# Mutating a nanobody against a hemerythrin-like domain

Target, a hemerythrin-like domain-containing protein from a hydrothermal vent metagenome: MGNIDKLKQHHIDIKKIAEDMYGHLDEKALSRNATEVRSLMTSVGGKLLVHLSGENSNVYPPLLASEDPAVKATAEKFQKEIEEVKAALASYTGNWPTAASIEGKPAEFIDETKKVFALLTERMAREDKELYTLLPAEDAQPQ

Starting nanobody, numbered sequentially rather than by an antibody scheme: QVQLQESGGGLVQAGGSLRLSCAASGNIFRINAMGWYRQAPGKEREFVAAIDIEGIPAYADSVKGRFTISRDNAKNTVYLQMNSLKPEDTAVYYCASVWGDYWGQGTQVTVSS

The two are predicted to dock like this:
Amino acid sequence: MGNIDKLKQHHIDIKKIAEDMYGHLDEKALSRNATEVRSLMTSVGGKLLVHLSGENSNVYPPLLASEDPAVKATAEKFQKEIEEVKAALASYTGNWPTAASIEGKPAEFIDETKKVFALLTERMAREDKELYTLLPAEDAQPQ
Amino acid sequence: QVQLQESGGGLVQAGGSLRLSCAASGNIFRINAMGWYRQAPGKEREFVAAIDIEGIPAYADSVKGRFTISRDNAKNTVYLQMNSLKPEDTAVYYCASVWGDYWGQGTQVTVSS
Repeated sequence: MGNIDKLKQHHIDIKKIAEDMYGHLDEKALSRNATEVRSLMTSVGGKLLVHLSGENSNVYPPLLASEDPAVKATAEKFQKEIEEVKAALASYTGNWPTAASIEGKPAEFIDETKKVFALLTERMAREDKELYTLLPAEDAQPQ
Repeated sequence: QVQLQESGGGLVQAGGSLRLSCAASGNIFRINAMGWYRQAPGKEREFVAAIDIEGIPAYADSVKGRFTISRDNAKNTVYLQMNSLKPEDTAVYYCASVWGDYWGQGTQVTVSS
């Protein structure tokens, strides 16, 4: 599996965890026990760290070094925009650092979770369609 | 400067156990979830386990039930107890902050068949 295919697989895996998390967004259940949701939040974070590391190693360096000004400009735009996504994720994890914090305000947690994962899902779709397509094909077909 | 130092790797037979440690310098430990990642030769780095500041763990499916992550906040240390080890667990294991840019240098775990 080439580097781009691995990055796309990360998107699939993260979406699966997000879907599992959405299945736990019940206000009454969360007010009683948010431990599983906290664990899922930590899992998403763990997988995102691997994913971002792969992008920083395999996506941005060749695109930012491109002699095509349009390719370089797109990579710079995506790199700048990811800082906003990272800031939203940092704020989200900072607001909900413990299961008790979620149990105390489950409706607010549900609302913020939906917003953050919609942002993340939209970002991943744009990466698949607009960013990764700028990289040269990793396979030798047809040579 | 924040530094993460892994230790406890080594060679072990399949079915055996190892305990990895990750000592963190600085205050990053208190505000971030800490995690373990691994990279086998020719493979991508993958998530293994993480533990939040409250001690709630998360595990990759491939290690759930066999590995246990824990933390000692007084020592700024995260542990990974690895039981029932398999040859496919052979990798360099890295400690990292889940939401930060800090990685350790890695410790080799080799599981012989």

The site is mostly helical. It covers the target face from T35 to S53, a second stretch from K86 to G94, the P97/T98 loop with A99 just beyond it, and K6 and H10 at one edge. Initially, the nanobody's CDR2 lies along target T35 to S43 and reaches the loop, while CDR3 rests on G45, L89 and T93. Framework residues Y37, F47 and W103 cover the target's S43 to V50 region, and framework E44 hydrogen-bonds to H10.

All structures and outcomes here are computed predictions, with no experimental check. Each trial is made from, and compared with, the incumbent, meaning the best design so far.

## CDR2 and neighboring CDR1

Trial 1, P57T, ranks worse. This CDR2 residue hydrogen-bonds to target S39 through its backbone, and threonine keeps that bond. The contacts therefore do not explain the loss, though proline's rigidity may help shape the loop.

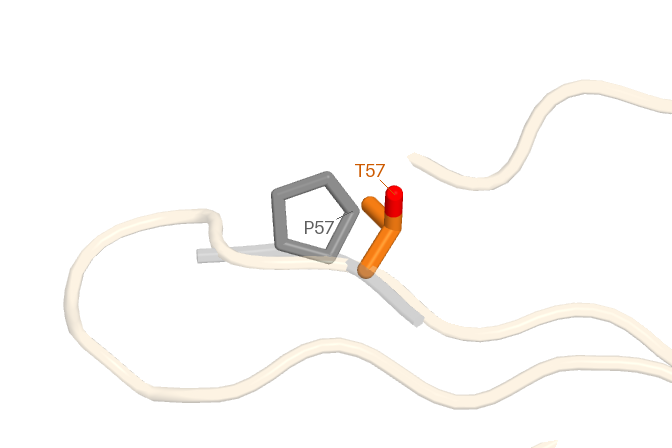
P57T with no target residue near enough to draw; close-ups show old side chains in gray, new ones in orange and target residues in blue. In every panel, a dashed line is a polar contact in that particular model; only those that persist from model to model count as bonds in the text.

Trial 2, N32A, is predicted to be strongly deleterious. N32 in CDR1 has no stable contact with the target, yet the alanine variant has no reliable docking pose. Asparagine might support the nanobody's own loop structure, a role that interface contacts would not reveal.

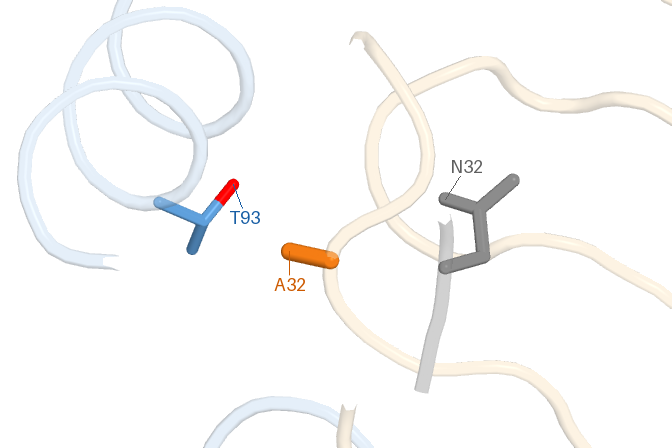
N32A beside target T93.

In trial 3, D52S brings a large predicted loss. D52 in CDR2 packs against target R38 and forms a salt bridge with it, whereas the serine variant cannot be placed with confidence. Serine is shorter and uncharged, so the starting interface may depend on that contact, with nothing here to make up for it.

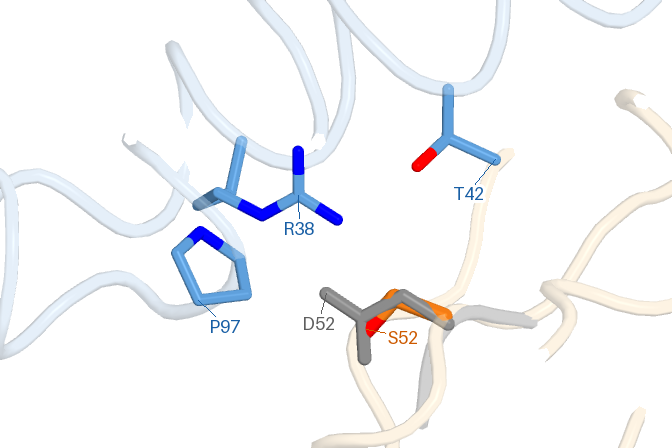
D52S overlaid on the earlier pose, near target R38, T42 and P97.

Trial 4, I56W, ranks far worse. The CDR2 isoleucine lies against target T35, R38 and S39, and with tryptophan no convincing pose emerges. A large, rigid indole probably does not fit this close to the helix.

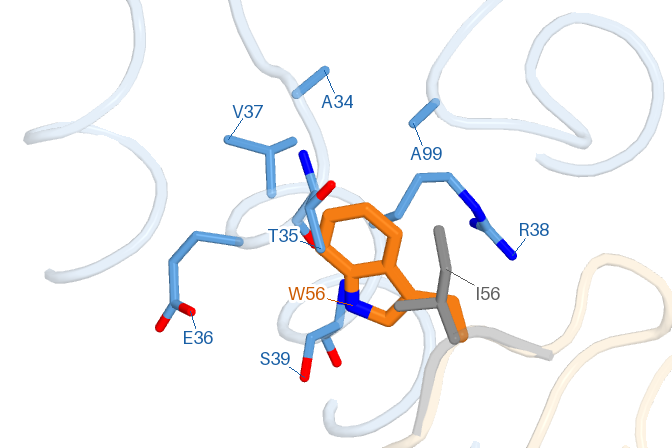
I56W overlaid on the earlier pose, beside target T35, R38 and S39.

Trial 5 combines D52Y/E54K/V98T, for a heavy predicted loss. The model finds no dependable pose. Tyrosine removes the salt bridge to target R38, lysine reverses the charge of a residue that touches T98 and bonds to the A99 backbone, and threonine puts a hydroxyl where CDR3 meets G45. Any of these could contribute.

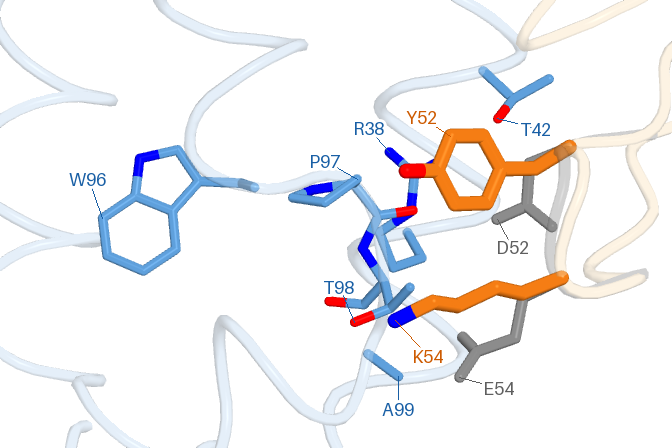
D52Y/E54K overlaid on the earlier pose, with target R38, T42 and W96 to A99.

Trial 6, I31D/I53N/E54D, is a predicted loss. Position 31 has no lasting target contact with either residue, and N53 gives up the isoleucine's faint touch on target P97. D54 still meets T98 but lacks the hydrogen bond to the A99 backbone. Replacing both isoleucines with polar residues may matter too, and the effects cannot be separated. The starting design remains the incumbent.

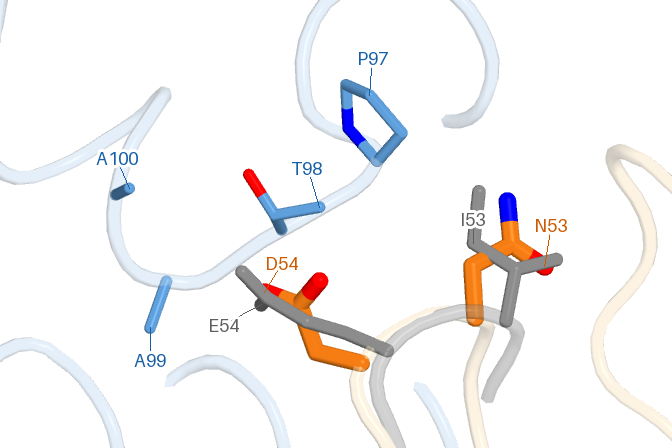
I53N/E54D beside target P97 to A100.

## CDR3 and the helices around target G45

Trial 7, D52T/V98I/D101W, ranks better and becomes the incumbent. D101 in CDR3 has no consistent target contact, but W101 packs against L48, L49, L52, K86 and L89 and hydrogen-bonds to the K86 backbone. An indole suits this patch, offering a broad nonpolar face for the leucines and an NH for a carbonyl. I98 stays on target G45, while T52 gives up the R38 salt bridge and only grazes T42.

The pose also shifts: nanobody W103 gains target V50, Y37 and F47 leave G46, and I56 leaves T35. W101 is the likeliest source of the gain, although no variant isolates it. The salt bridge is evidently dispensable in this combination.

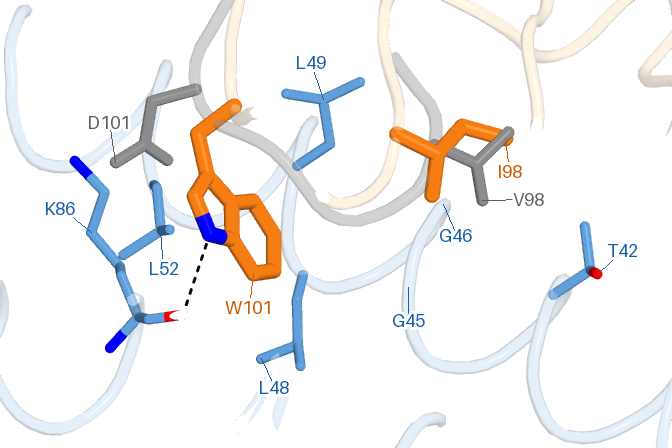
V98I/D101W with the old binder overlaid on the new pose, near target G45, L48, L49, L52 and K86.

With I98G, trial 8 suffers a large predicted loss. I98 covers target G45, and the glycine variant has no trustworthy pose. A glycine on a helix leaves a shallow hollow that a partner's side chain can fill. Removing the isoleucine probably empties that space and may also loosen CDR3.

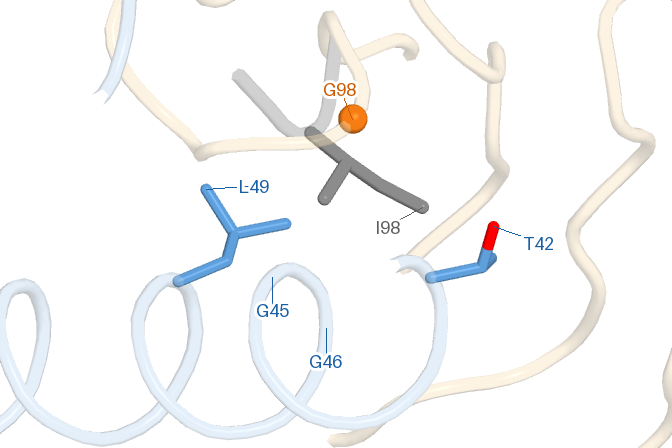
I98G opposite target T42, G45, G46 and L49.

Trial 9, E54Q/S97Y/Y102F, is predicted to be strongly deleterious. Q54 keeps target T98 and the A99 backbone bond and adds packing on A99, while nanobody I56 regains T35. In CDR3, F102 brushes target L49 just as tyrosine does, and Y97 loses serine's marginal contact there. These small changes do not account for so large a drop. A bulky ring at the base of CDR3 could disturb the loop, but it is not tested alone.

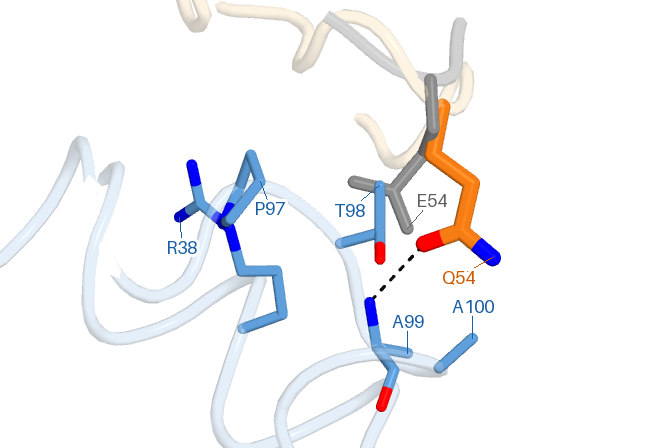
E54Q near target R38 and P97 to A100.

Trial 10 makes W99Y, a predicted gain that is carried forward. In the incumbent, W99 packs against target M41, G45, L89 and T93. Tyrosine keeps all of this and adds hydrogen bonding to the backbone at M41 and G45. The pocket between the helices seems to suit an aromatic ring with a polar tip that can reach the main chain.

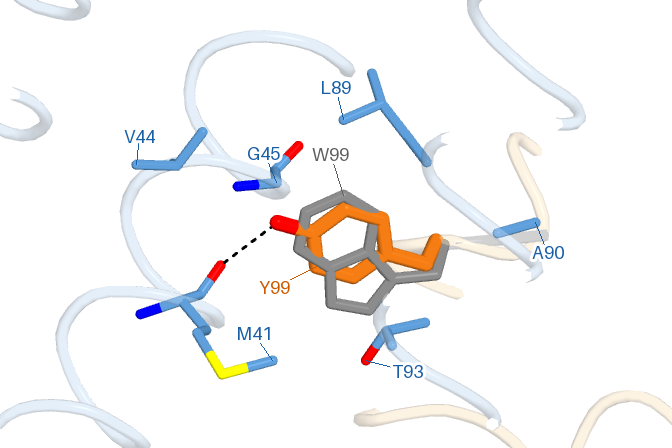
W99Y among target M41, V44, G45, L89, A90 and T93.

## CDR2 along target T35 to S43, and the adjoining loops

Trial 11, E54D alone, is predicted to be neutral, so E54 stays. In this incumbent, glutamate only packs on target T98, and aspartate adds the A99 backbone bond. Nanobody A33, T52 and I56 also pick up target T42, R38 and T35, respectively, so extra contacts need not improve a design. The result hints that the isoleucine mutations drive the loss in trial 6, although the background differs.

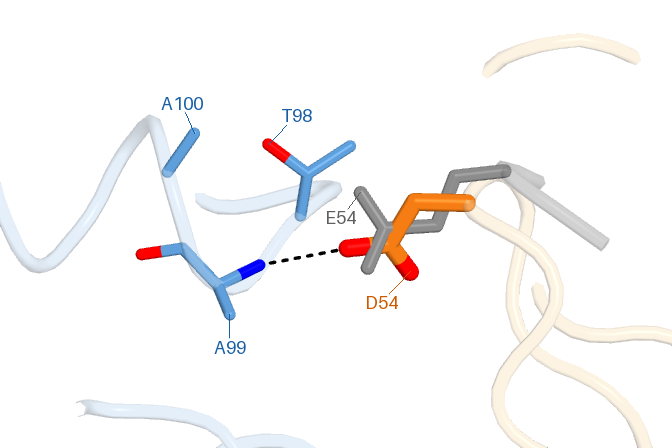
E54D beside target T98, A99 and A100.

Trial 12, A58Q, ranks better and gives a new incumbent. By this stage, A58 has no persistent contact with the target. Glutamine reaches the helix, packs on S39 and T42, and hydrogen-bonds to S43 and the S39 backbone. Its length and its amide, both donor and acceptor, plausibly suit this hydroxyl-rich surface. Elsewhere, nanobody I56 returns to target T35 and W103 gains a hydrogen bond to S53.

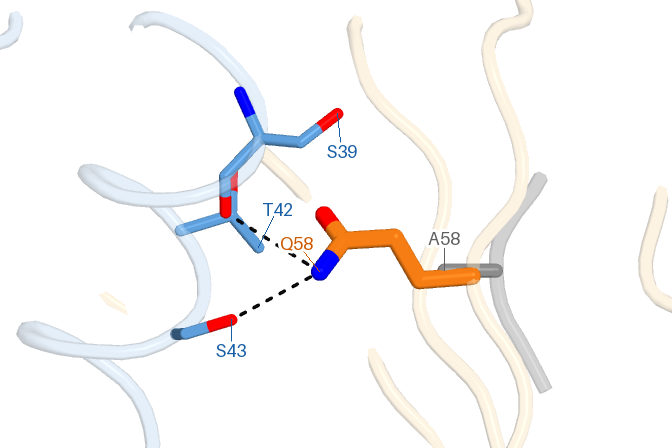
A58Q against target S39, T42 and S43.

Trial 13, I31S/I56T/Y99M, comes out as a predicted loss. M99 still packs on target G45, L89 and T93, but loses M41 and the tyrosine's backbone hydrogen bonds. T56 lets go of target T35, position 31 stays at the fringe near G94, and nanobody I98 gains T42. Losing the phenol is the most natural explanation, though the other mutations may share the cost.

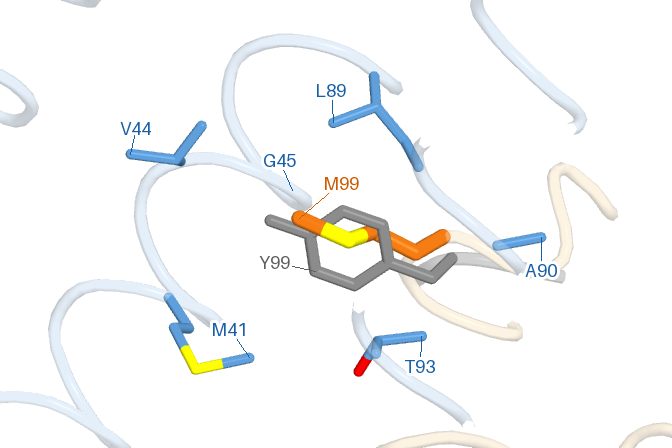
Y99M among target M41, G45, L89 and T93.

Trial 14, T52N, leaves the ranking essentially unchanged and is not kept. T52 now packs on target R38, which asparagine only skims, while nanobody I53 picks up T98. With the other anchors in place, close contact with R38 seems to matter little.

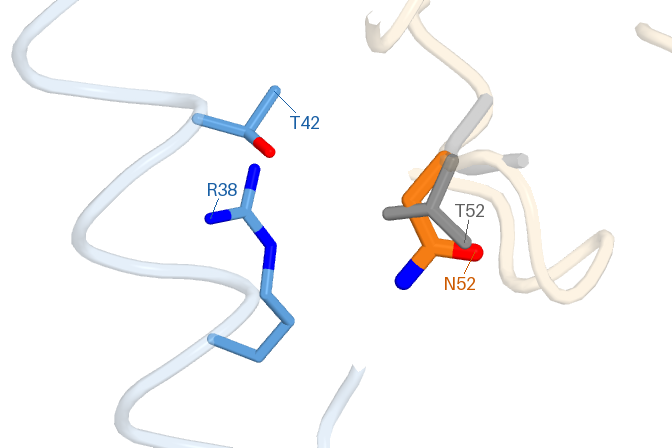
T52N near target R38 and T42.

Trial 15, N32E/S97F/Y99K, ranks far worse. The variant has no credible pose. Lysine replaces the hydrogen-bonding ring with a charge in a largely nonpolar pocket, which is probably costly. N32 and S97 make only glancing contact with target T93 and L49, respectively, but both are also mutated in earlier large losses, so Y99K cannot take all the blame.

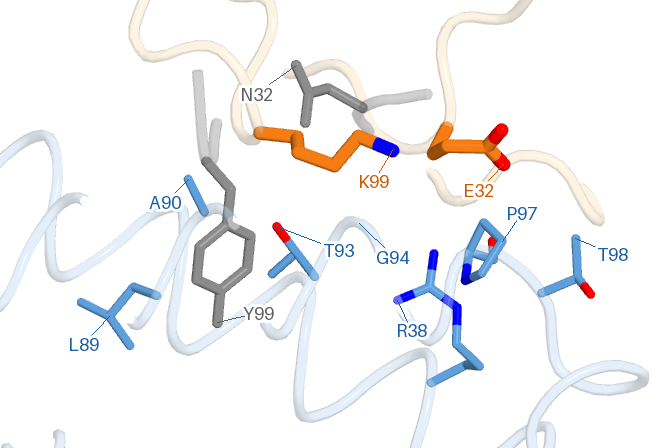
N32E/Y99K near target R38, L89, T93 and P97.

Trial 16, I56V, is predicted to be neutral, and the incumbent stands. Valine loses isoleucine's contact with target T35, and nanobody E54 loses its bond to the A99 backbone. Neither seems essential here. Position 56 appears to tolerate slight trimming, in contrast to the added bulk of tryptophan in the starting design.

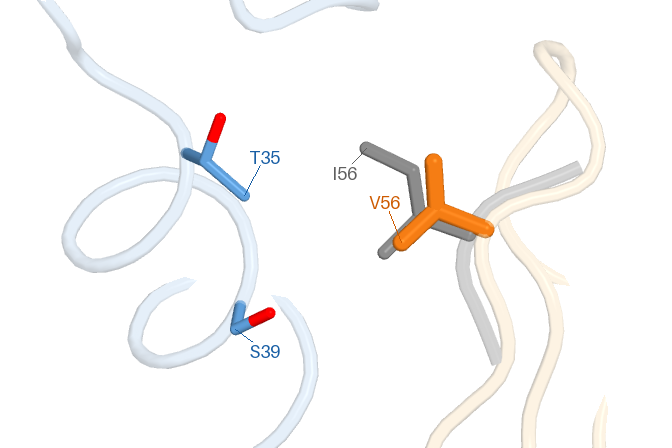
I56V beside target T35 and S39.

## The interface as a whole

The best design comes from trial 12 and carries D52T/A58Q/V98I/W99Y/D101W. It ranks far better than the start, and its interface is predicted with confidence.

Final sequence: QVQLQESGGGLVQAGGSLRLSCAASGNIFRINAMGWYRQAPGKEREFVAAITIEGIPQYADSVKGRFTISRDNAKNTVYLQMNSLKPEDTAVYYCASIYGWYWGQGTQVTVSS

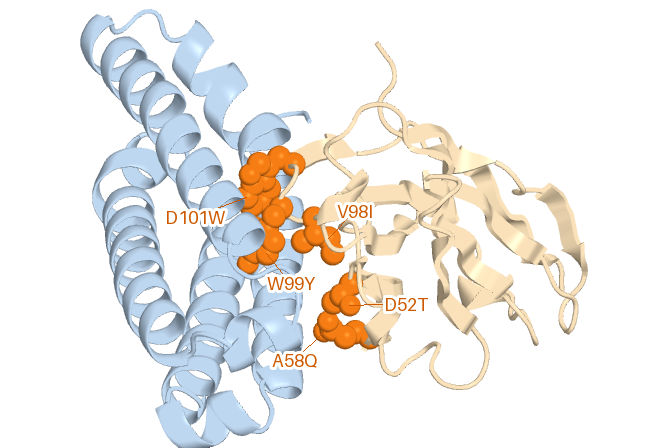
The final complex, with the target in pale blue, the binder in pale orange and side chains that differ from the start as orange spheres.

The predictions favor a binder whose CDR3 fills the largely nonpolar surface between the target's helices. That means an aliphatic side chain at 98 over target G45, tyrosine at 99 bonding to the M41 and G45 backbone, and tryptophan at 101 on the leucine patch beside K86. The support for W101 comes from a combined mutation. In CDR2, they favor a long, neutral hydrogen-bonding residue, glutamine at 58, for target S39, T42 and S43. Framework Y37, E44 and W103 complete the modelled interface at target H10, L49, V50 and S53.

In the later designs, the model accepts threonine or asparagine at 52, either acid at 54, and isoleucine or valine at 56. It favors keeping N32 and P57, and disfavors glycine at 98, tryptophan at 56, and serine at 52 in the starting interface. Aromatics at 97 and non-aromatic residues at 99 also look best avoided, though both are tested only alongside other mutations.